The target is the protein-export chaperone SecB from an unclassified Paenibacillus.

Target sequence: MVTHDSDFYLKAYNFARIKVQLEKVILEEITTKKNCDEVNANYVVKMEFGTKTTVIDEETVDGYLRTVVNLKQEEKDSNDLEIVIVYRGSFVRKPESTITNLEQWVDMQVVPLLLSYVRTTVSNISVQMGFDPIVIPTMDVLESVKLNTEINQDLEDDLNVN

Starting minibinder: GIKIEIEVSVEEAMKALAKALKEMAENPPKSKEEEDKWLKKIMEKFMKLVAKLLADALKGSSSGAKITVIVEFDGNDAKITITIEN

Predicted starting complex, target first:
């Protein structure tokens, strides 16, 4: 009787069924600083990825991904390279979607969908500033969809206990 | 904010997310306040999964490196910090 209500909530939170579209990506800030004459071979790498959302209207939320990359030699207190990058994505809810709380759903998509832009920019800047390329690994969007499929399969398997 | 060091595997993080989704499906929220509470729980588990996937990908490219992953939440905002030491 209430099975359809339960299915609705599960589908509403299943990422593979949510229809939110990334329509626009803008580079809002890029700041770099090189504090060394000679590049070292051994760096401690620190990466920070921060998210922020801003509600534009009932159908649109802007998502921000702020990335900080610092290269520091183990025995120094200062960074040889500092990179700050801010990307903004405009996320639009499709008209057929019944999602409530759009901002929270968009916040979960910021890193997976914007990371590829950050990766390209960080790699290019690091090389241009004389360092070995800093490679942020690929986070496969298809892997995220695949995980949602496997999660749904796990739920089905749990319900179908022998 | 809450700081969480991630010690669980990708598989454990996925199962935690799946379990949370199953609980919500079996006991649907009856108010907006309950729904917001569930969405925060789901968001936190999802962001931990994302952080662990990033850390594992970095670990695969840096044999022998020590990798530290911290996830912090401030309302709806999340921050993932990854430190790689050779």

Every structure and binding effect described here is a computational prediction, not a measurement.

## Round 1: Met24Phe, Val50Lys, Asp77Asn

Following Met24Phe, Val50Lys and Asp77Asn, predicted binding is severely impaired relative to the template, the best design so far. No reliable pose emerges. Met24 and Asp77 only graze the target, but Val50, on the binder's second helix, packs against target Val111 and Met139. A charge on that hydrophobic patch is the likeliest cause.

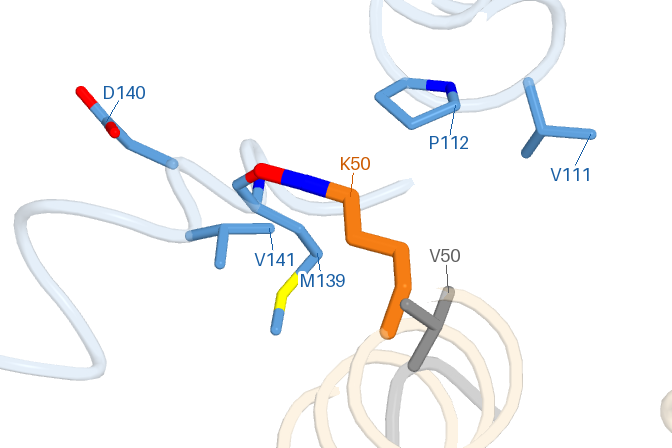
Val50Lys near target Val111 and Met139, with the old side chain gray, the new one orange and target residues blue. In every panel, a dashed line is a polar contact in that particular model; the text counts only contacts that most of the models share.

## Round 2: Leu54Gln, Ala78Ile

I'd call Leu54Gln with Ala78Ile a heavy loser for predicted binding, with no dependable pose. Glutamine puts a polar group where Leu54 meets target Met139. Isoleucine adds bulk where Ala78 pairs, backbone to backbone, with target Thr51. Either could be responsible.

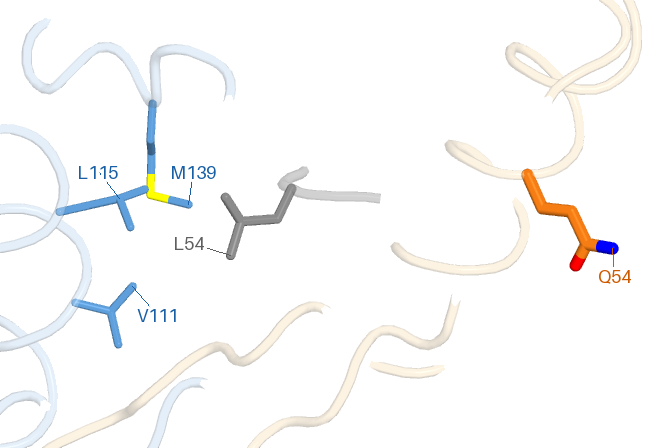
Leu54Gln, overlaid on the earlier pose, with target Val111, Leu115 and Met139.

## Round 3: Met47Tyr

With Met47Tyr, computed affinity stays about where it was. The binder's methionine only brushes target Met108 and Val111. Tyrosine packs against both, reaches target Thr51 and Asp107, and hydrogen-bonds to the Asp107 backbone. These extra contacts bring no clear benefit, so the template stands.

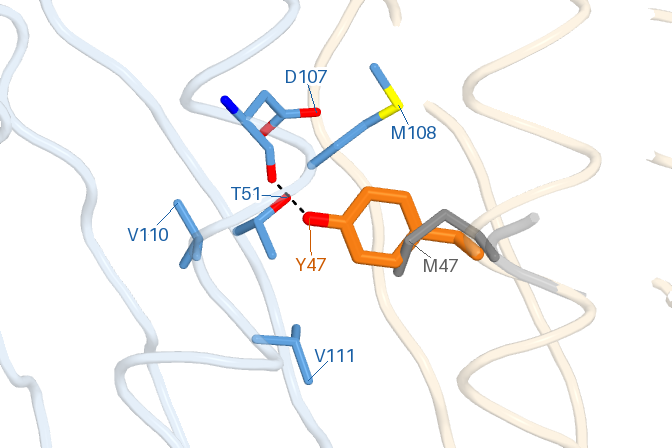
Met47Tyr with target Thr51, Asp107, Met108 and Val111.

## Round 4: Asp36Asn, Ala78His

As a result of Asp36Asn and Ala78His, predicted affinity is lost. Asn36, on the second helix, keeps the aspartate's hydrogen bond to target Asn101. His78 preserves strand pairing with target Thr51, trading another bond to that residue for one to target Asp107. The contacts do not readily explain the decline, though histidine may crowd the strand edge.

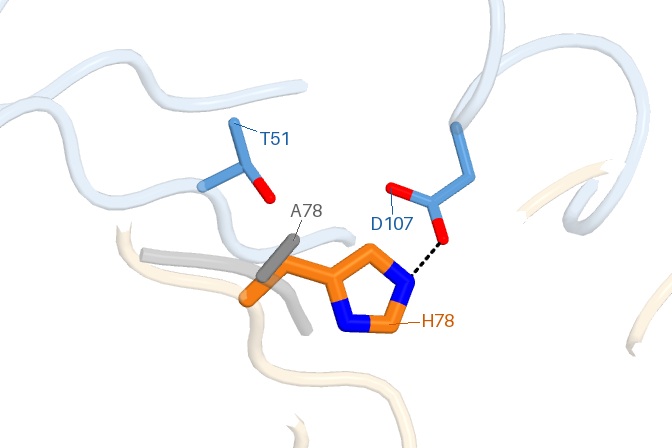
Ala78His with target Thr51 and Asp107.

## Round 5: Thr81Lys, Thr83Phe

If the binder is given Thr81Lys and Thr83Phe, it is expected to bind far worse, and its placement becomes uncertain. Both sit on the binder's pairing strand, where Thr81 rests on target Lys46 and Glu48, and Thr83 skims target Val44 through Lys46. Threonine suits strands, and larger replacements may disturb the pairing.

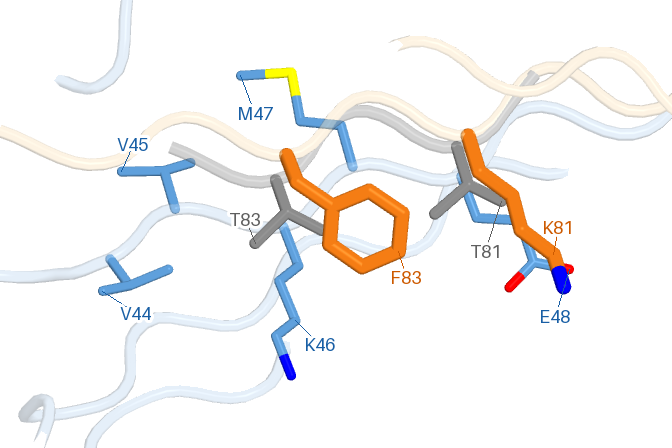
Thr81Lys and Thr83Phe beside target Val44 through Glu48.

## Round 6: Leu17Val, Glu26Lys, Pro29Arg

The variant with Leu17Val, Glu26Lys and Pro29Arg is predicted to bind less tightly than the template. Positions 17 and 26, in the first helix, have no lasting target contact before or after. Pro29, in the following loop, grazes target Tyr9, while arginine does not. So small a contact change explains little, and the binder's own fold may suffer.

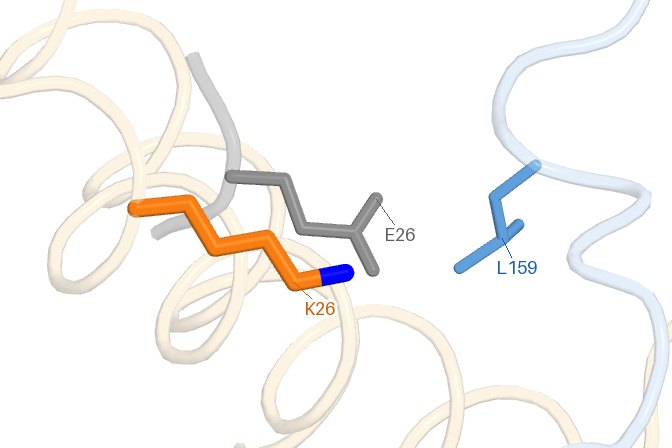
Glu26Lys with target Leu159.

## Round 7: Ile6Leu, Ala18Leu

Following Ile6Leu and Ala18Leu, the complex shows improved predicted binding, and this variant becomes the template. Neither loop position 6 nor first-helix position 18 steadily touches the target in either design, and binder Leu54 even loses its packing on target Met139. The contacts offer no explanation, though better internal packing is possible.

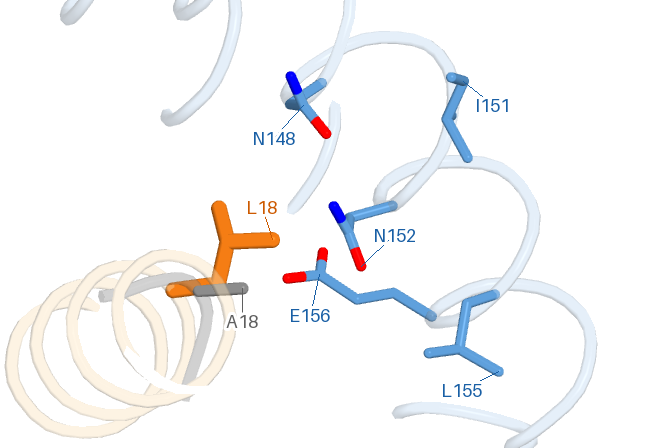
Ala18Leu with target Asn148, Ile151, Asn152 and Leu155.

## Round 8: Leu18Val, Leu21Gln, Leu54Pro

I'd call Leu18Val, Leu21Gln and Leu54Pro together a major loser for modelled binding, with no trustworthy pose. In the first helix, Leu18 has no steady target partner and Leu21 just reaches target Leu10. Leu54 packs on target Phe49 in this template. Proline there is the leading suspect, since it removes the leucine side chain and tends to break helices.

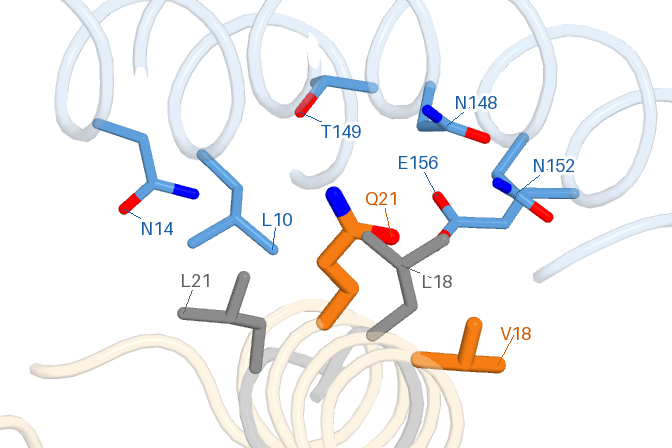
Leu18Val and Leu21Gln, overlaid on the earlier pose, with target Leu10, Asn14 and Asn152.

## Round 9: Leu21Val, Leu53Gln, Asp77Thr

With Leu21Val, Leu53Gln and Asp77Thr, predicted affinity falls steeply and no convincing complex forms. Leu21 and Asp77 are peripheral, whereas Leu53, on the second helix, lies against target Met139 and Val141. A polar amide probably suits those greasy side chains poorly, though this round does not isolate it.

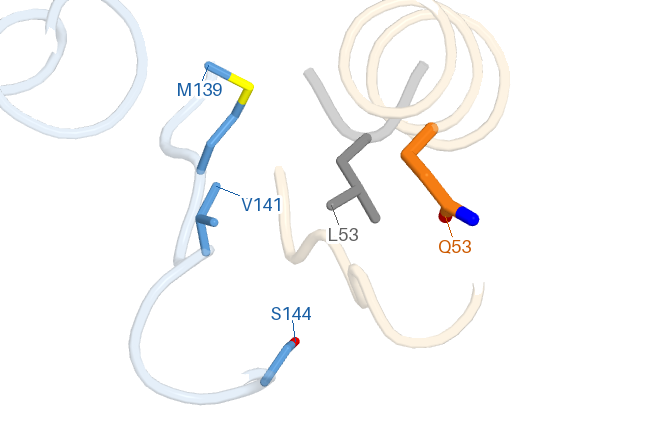
Leu53Gln with target Met139, Val141 and Ser144.

## Round 10: Glu35Asp, Ile80Asp

As a result of Glu35Asp and Ile80Asp, much computed affinity is lost, along with any reliable pose. Glu35 only skims target Thr100 in this template, but Ile80 both pairs with the backbone of target Phe49 and packs against that residue. Aspartate, charged and poorly suited to strands, plausibly undermines both interactions.

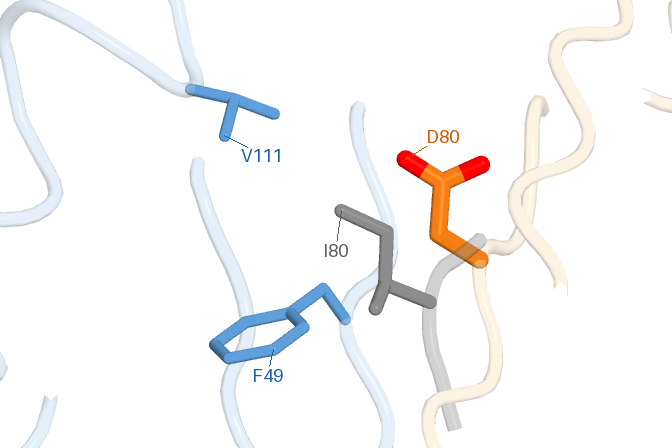
Ile80Asp with target Phe49 and Val111.

## Round 11: Met47Tyr, Val50Ile, Leu58Phe

If the binder is given Met47Tyr, Val50Ile and Leu58Phe, it is predicted to bind better, and all three enter the template. Each lies on the second helix. Tyr47 extends beyond target Val111 to recover its round 3 contacts, including the bond to the Asp107 backbone. Position 50 moves from target Val111 to Met139. Phe58 keeps leucine's contact with target Pro137 and adds target Met47 and Ile136, while binder Leu54 regains target Met139.

Larger nonpolar side chains appear to fill this surface more fully. Tyrosine alone was neutral on an earlier template, suggesting that the other substitutions matter, but credit cannot be divided.

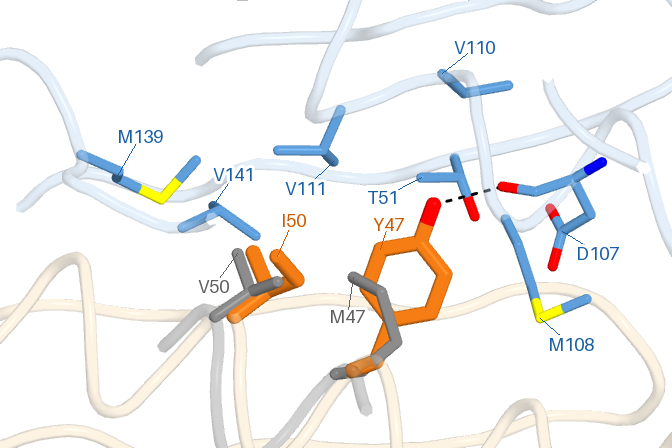
Met47Tyr and Val50Ile with target Asp107, Met108, Val111 and Met139.

## Round 12: Thr83Val

Taken alone, the Thr83Val variant is expected to bind about as tightly as the template, which stays in place. Valine has threonine's branched shape and makes the same glancing contact with target Val44 through Lys46. The hydroxyl seems dispensable.

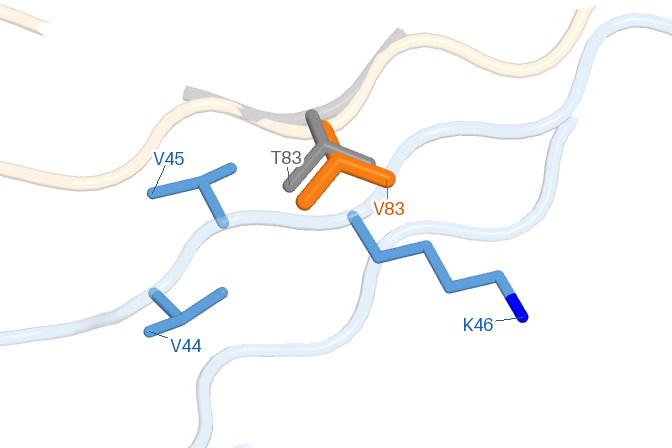
Thr83Val with target Val44, Val45 and Lys46.

## Round 13: Asp77Asn

Following Asp77Asn, modelled binding improves, and the substitution joins the template. Asp77, in the loop before the pairing strand, merely brushes target Thr51 through Thr53. Asparagine packs on Thr51 and hydrogen-bonds to target Asp107, probably because a neutral donor can approach a carboxylate that would repel aspartate.

The pose also shifts. Binder Met43 gains target Gln104 and Asp107, and Tyr47 adds a hydrogen bond to Asp107 while leaving target Val111. This result suggests that round 1 suffered from its other substitutions.

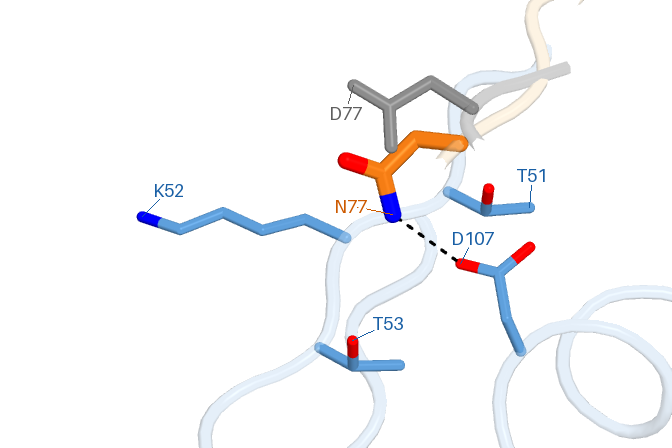
Asp77Asn with target Thr51, Lys52, Thr53 and Asp107.

## Round 14: Lys15Arg, Leu17Pro

I'd call Lys15Arg with Leu17Pro a severe loser for predicted binding. Neither original residue steadily contacts the target. Arg15 reaches target Asp154 and Leu155, but binder Asn77 loses target Thr51 and Asp107. Pro17 remains away from the target and may distort the first helix, disturbing the interface indirectly.

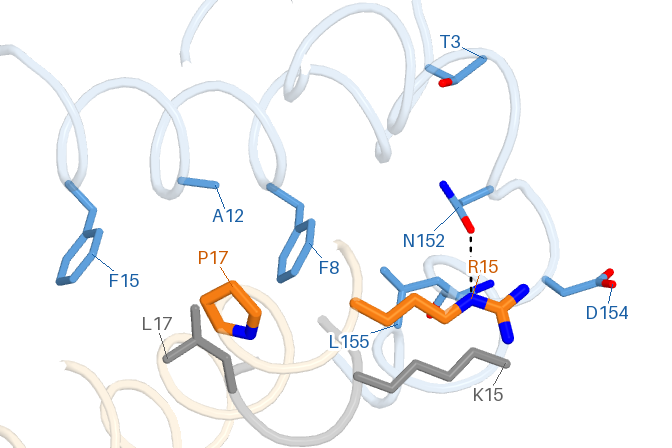
Lys15Arg and Leu17Pro with target Phe8, Ala12, Asp154 and Leu155.

## Round 15: Leu17Ile, Leu53Lys

With Leu17Ile and Leu53Lys, computed affinity falls sharply. Position 17 stays out of contact. Lys53 still packs on target Met139 and Val141, but the pose shifts, and binder Tyr47 and Asn77 each lose a hydrogen bond to target Asp107. A charge beside the hydrophobic patch may be responsible, although isoleucine could also unsettle the first helix.

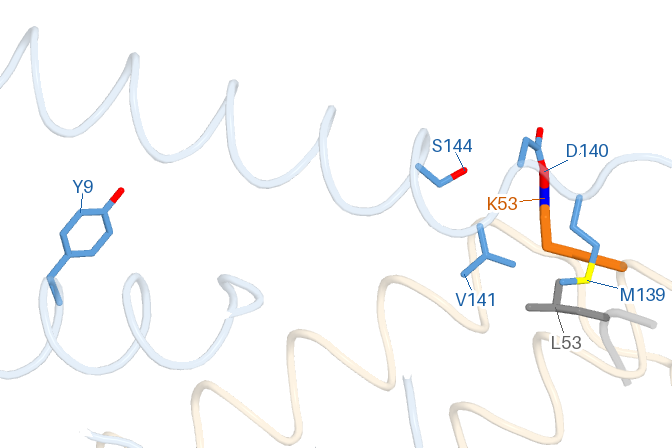
Leu53Lys with target Met139, Asp140 and Val141.

## What the target wants

The best design comes from round 13 and carries Ile6Leu, Ala18Leu, Met47Tyr, Val50Ile, Leu58Phe and Asp77Asn. It is predicted to bind far better than the start, with a confidently modelled interface.

Final sequence: GIKIELEVSVEEAMKALLKALKEMAENPPKSKEEEDKWLKKIMEKFYKLIAKLLADAFKGSSSGAKITVIVEFDGNNAKITITIEN

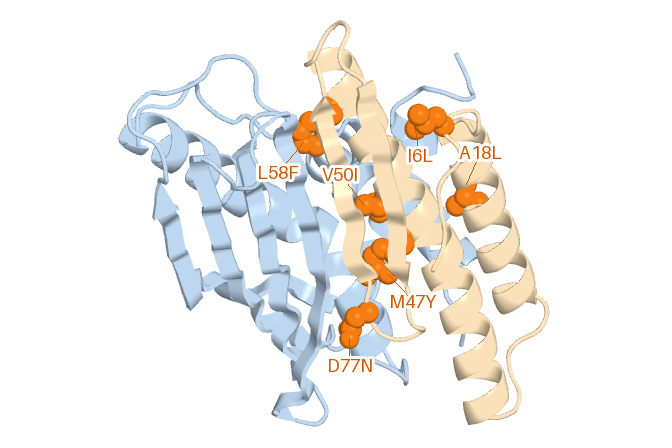
The final complex, with the target pale blue, the binder pale orange and side chains that differ from the start as orange spheres.

The predictions favor a helix and a strand working together. The helix presents hydrophobic side chains at binder positions 39, 43, 46, 50, 53, 54, 57 and 58, covering target Trp105, Met108, Val111, Pro112, Pro137, Met139 and Val141. The strand pairs through binder positions 78, 80, 82 and 84 with target Thr51, Phe49, Met47 and Val45. It fares best with alanine at 78, isoleucine at 80 and compact, branched residues at 81 and 83.

Polar groups are favored where they have partners: binder Glu35 and Asp36 at target Thr100 and Asn101, and the neutral donors Tyr47 and Asn77 at target Asp107.

The predictions discourage polar or charged residues at binder positions 50, 53, 54 and 80, bulk along the pairing strand, proline within helices and replacement of Leu17. These cautions come from combined substitutions, so each remains an inference.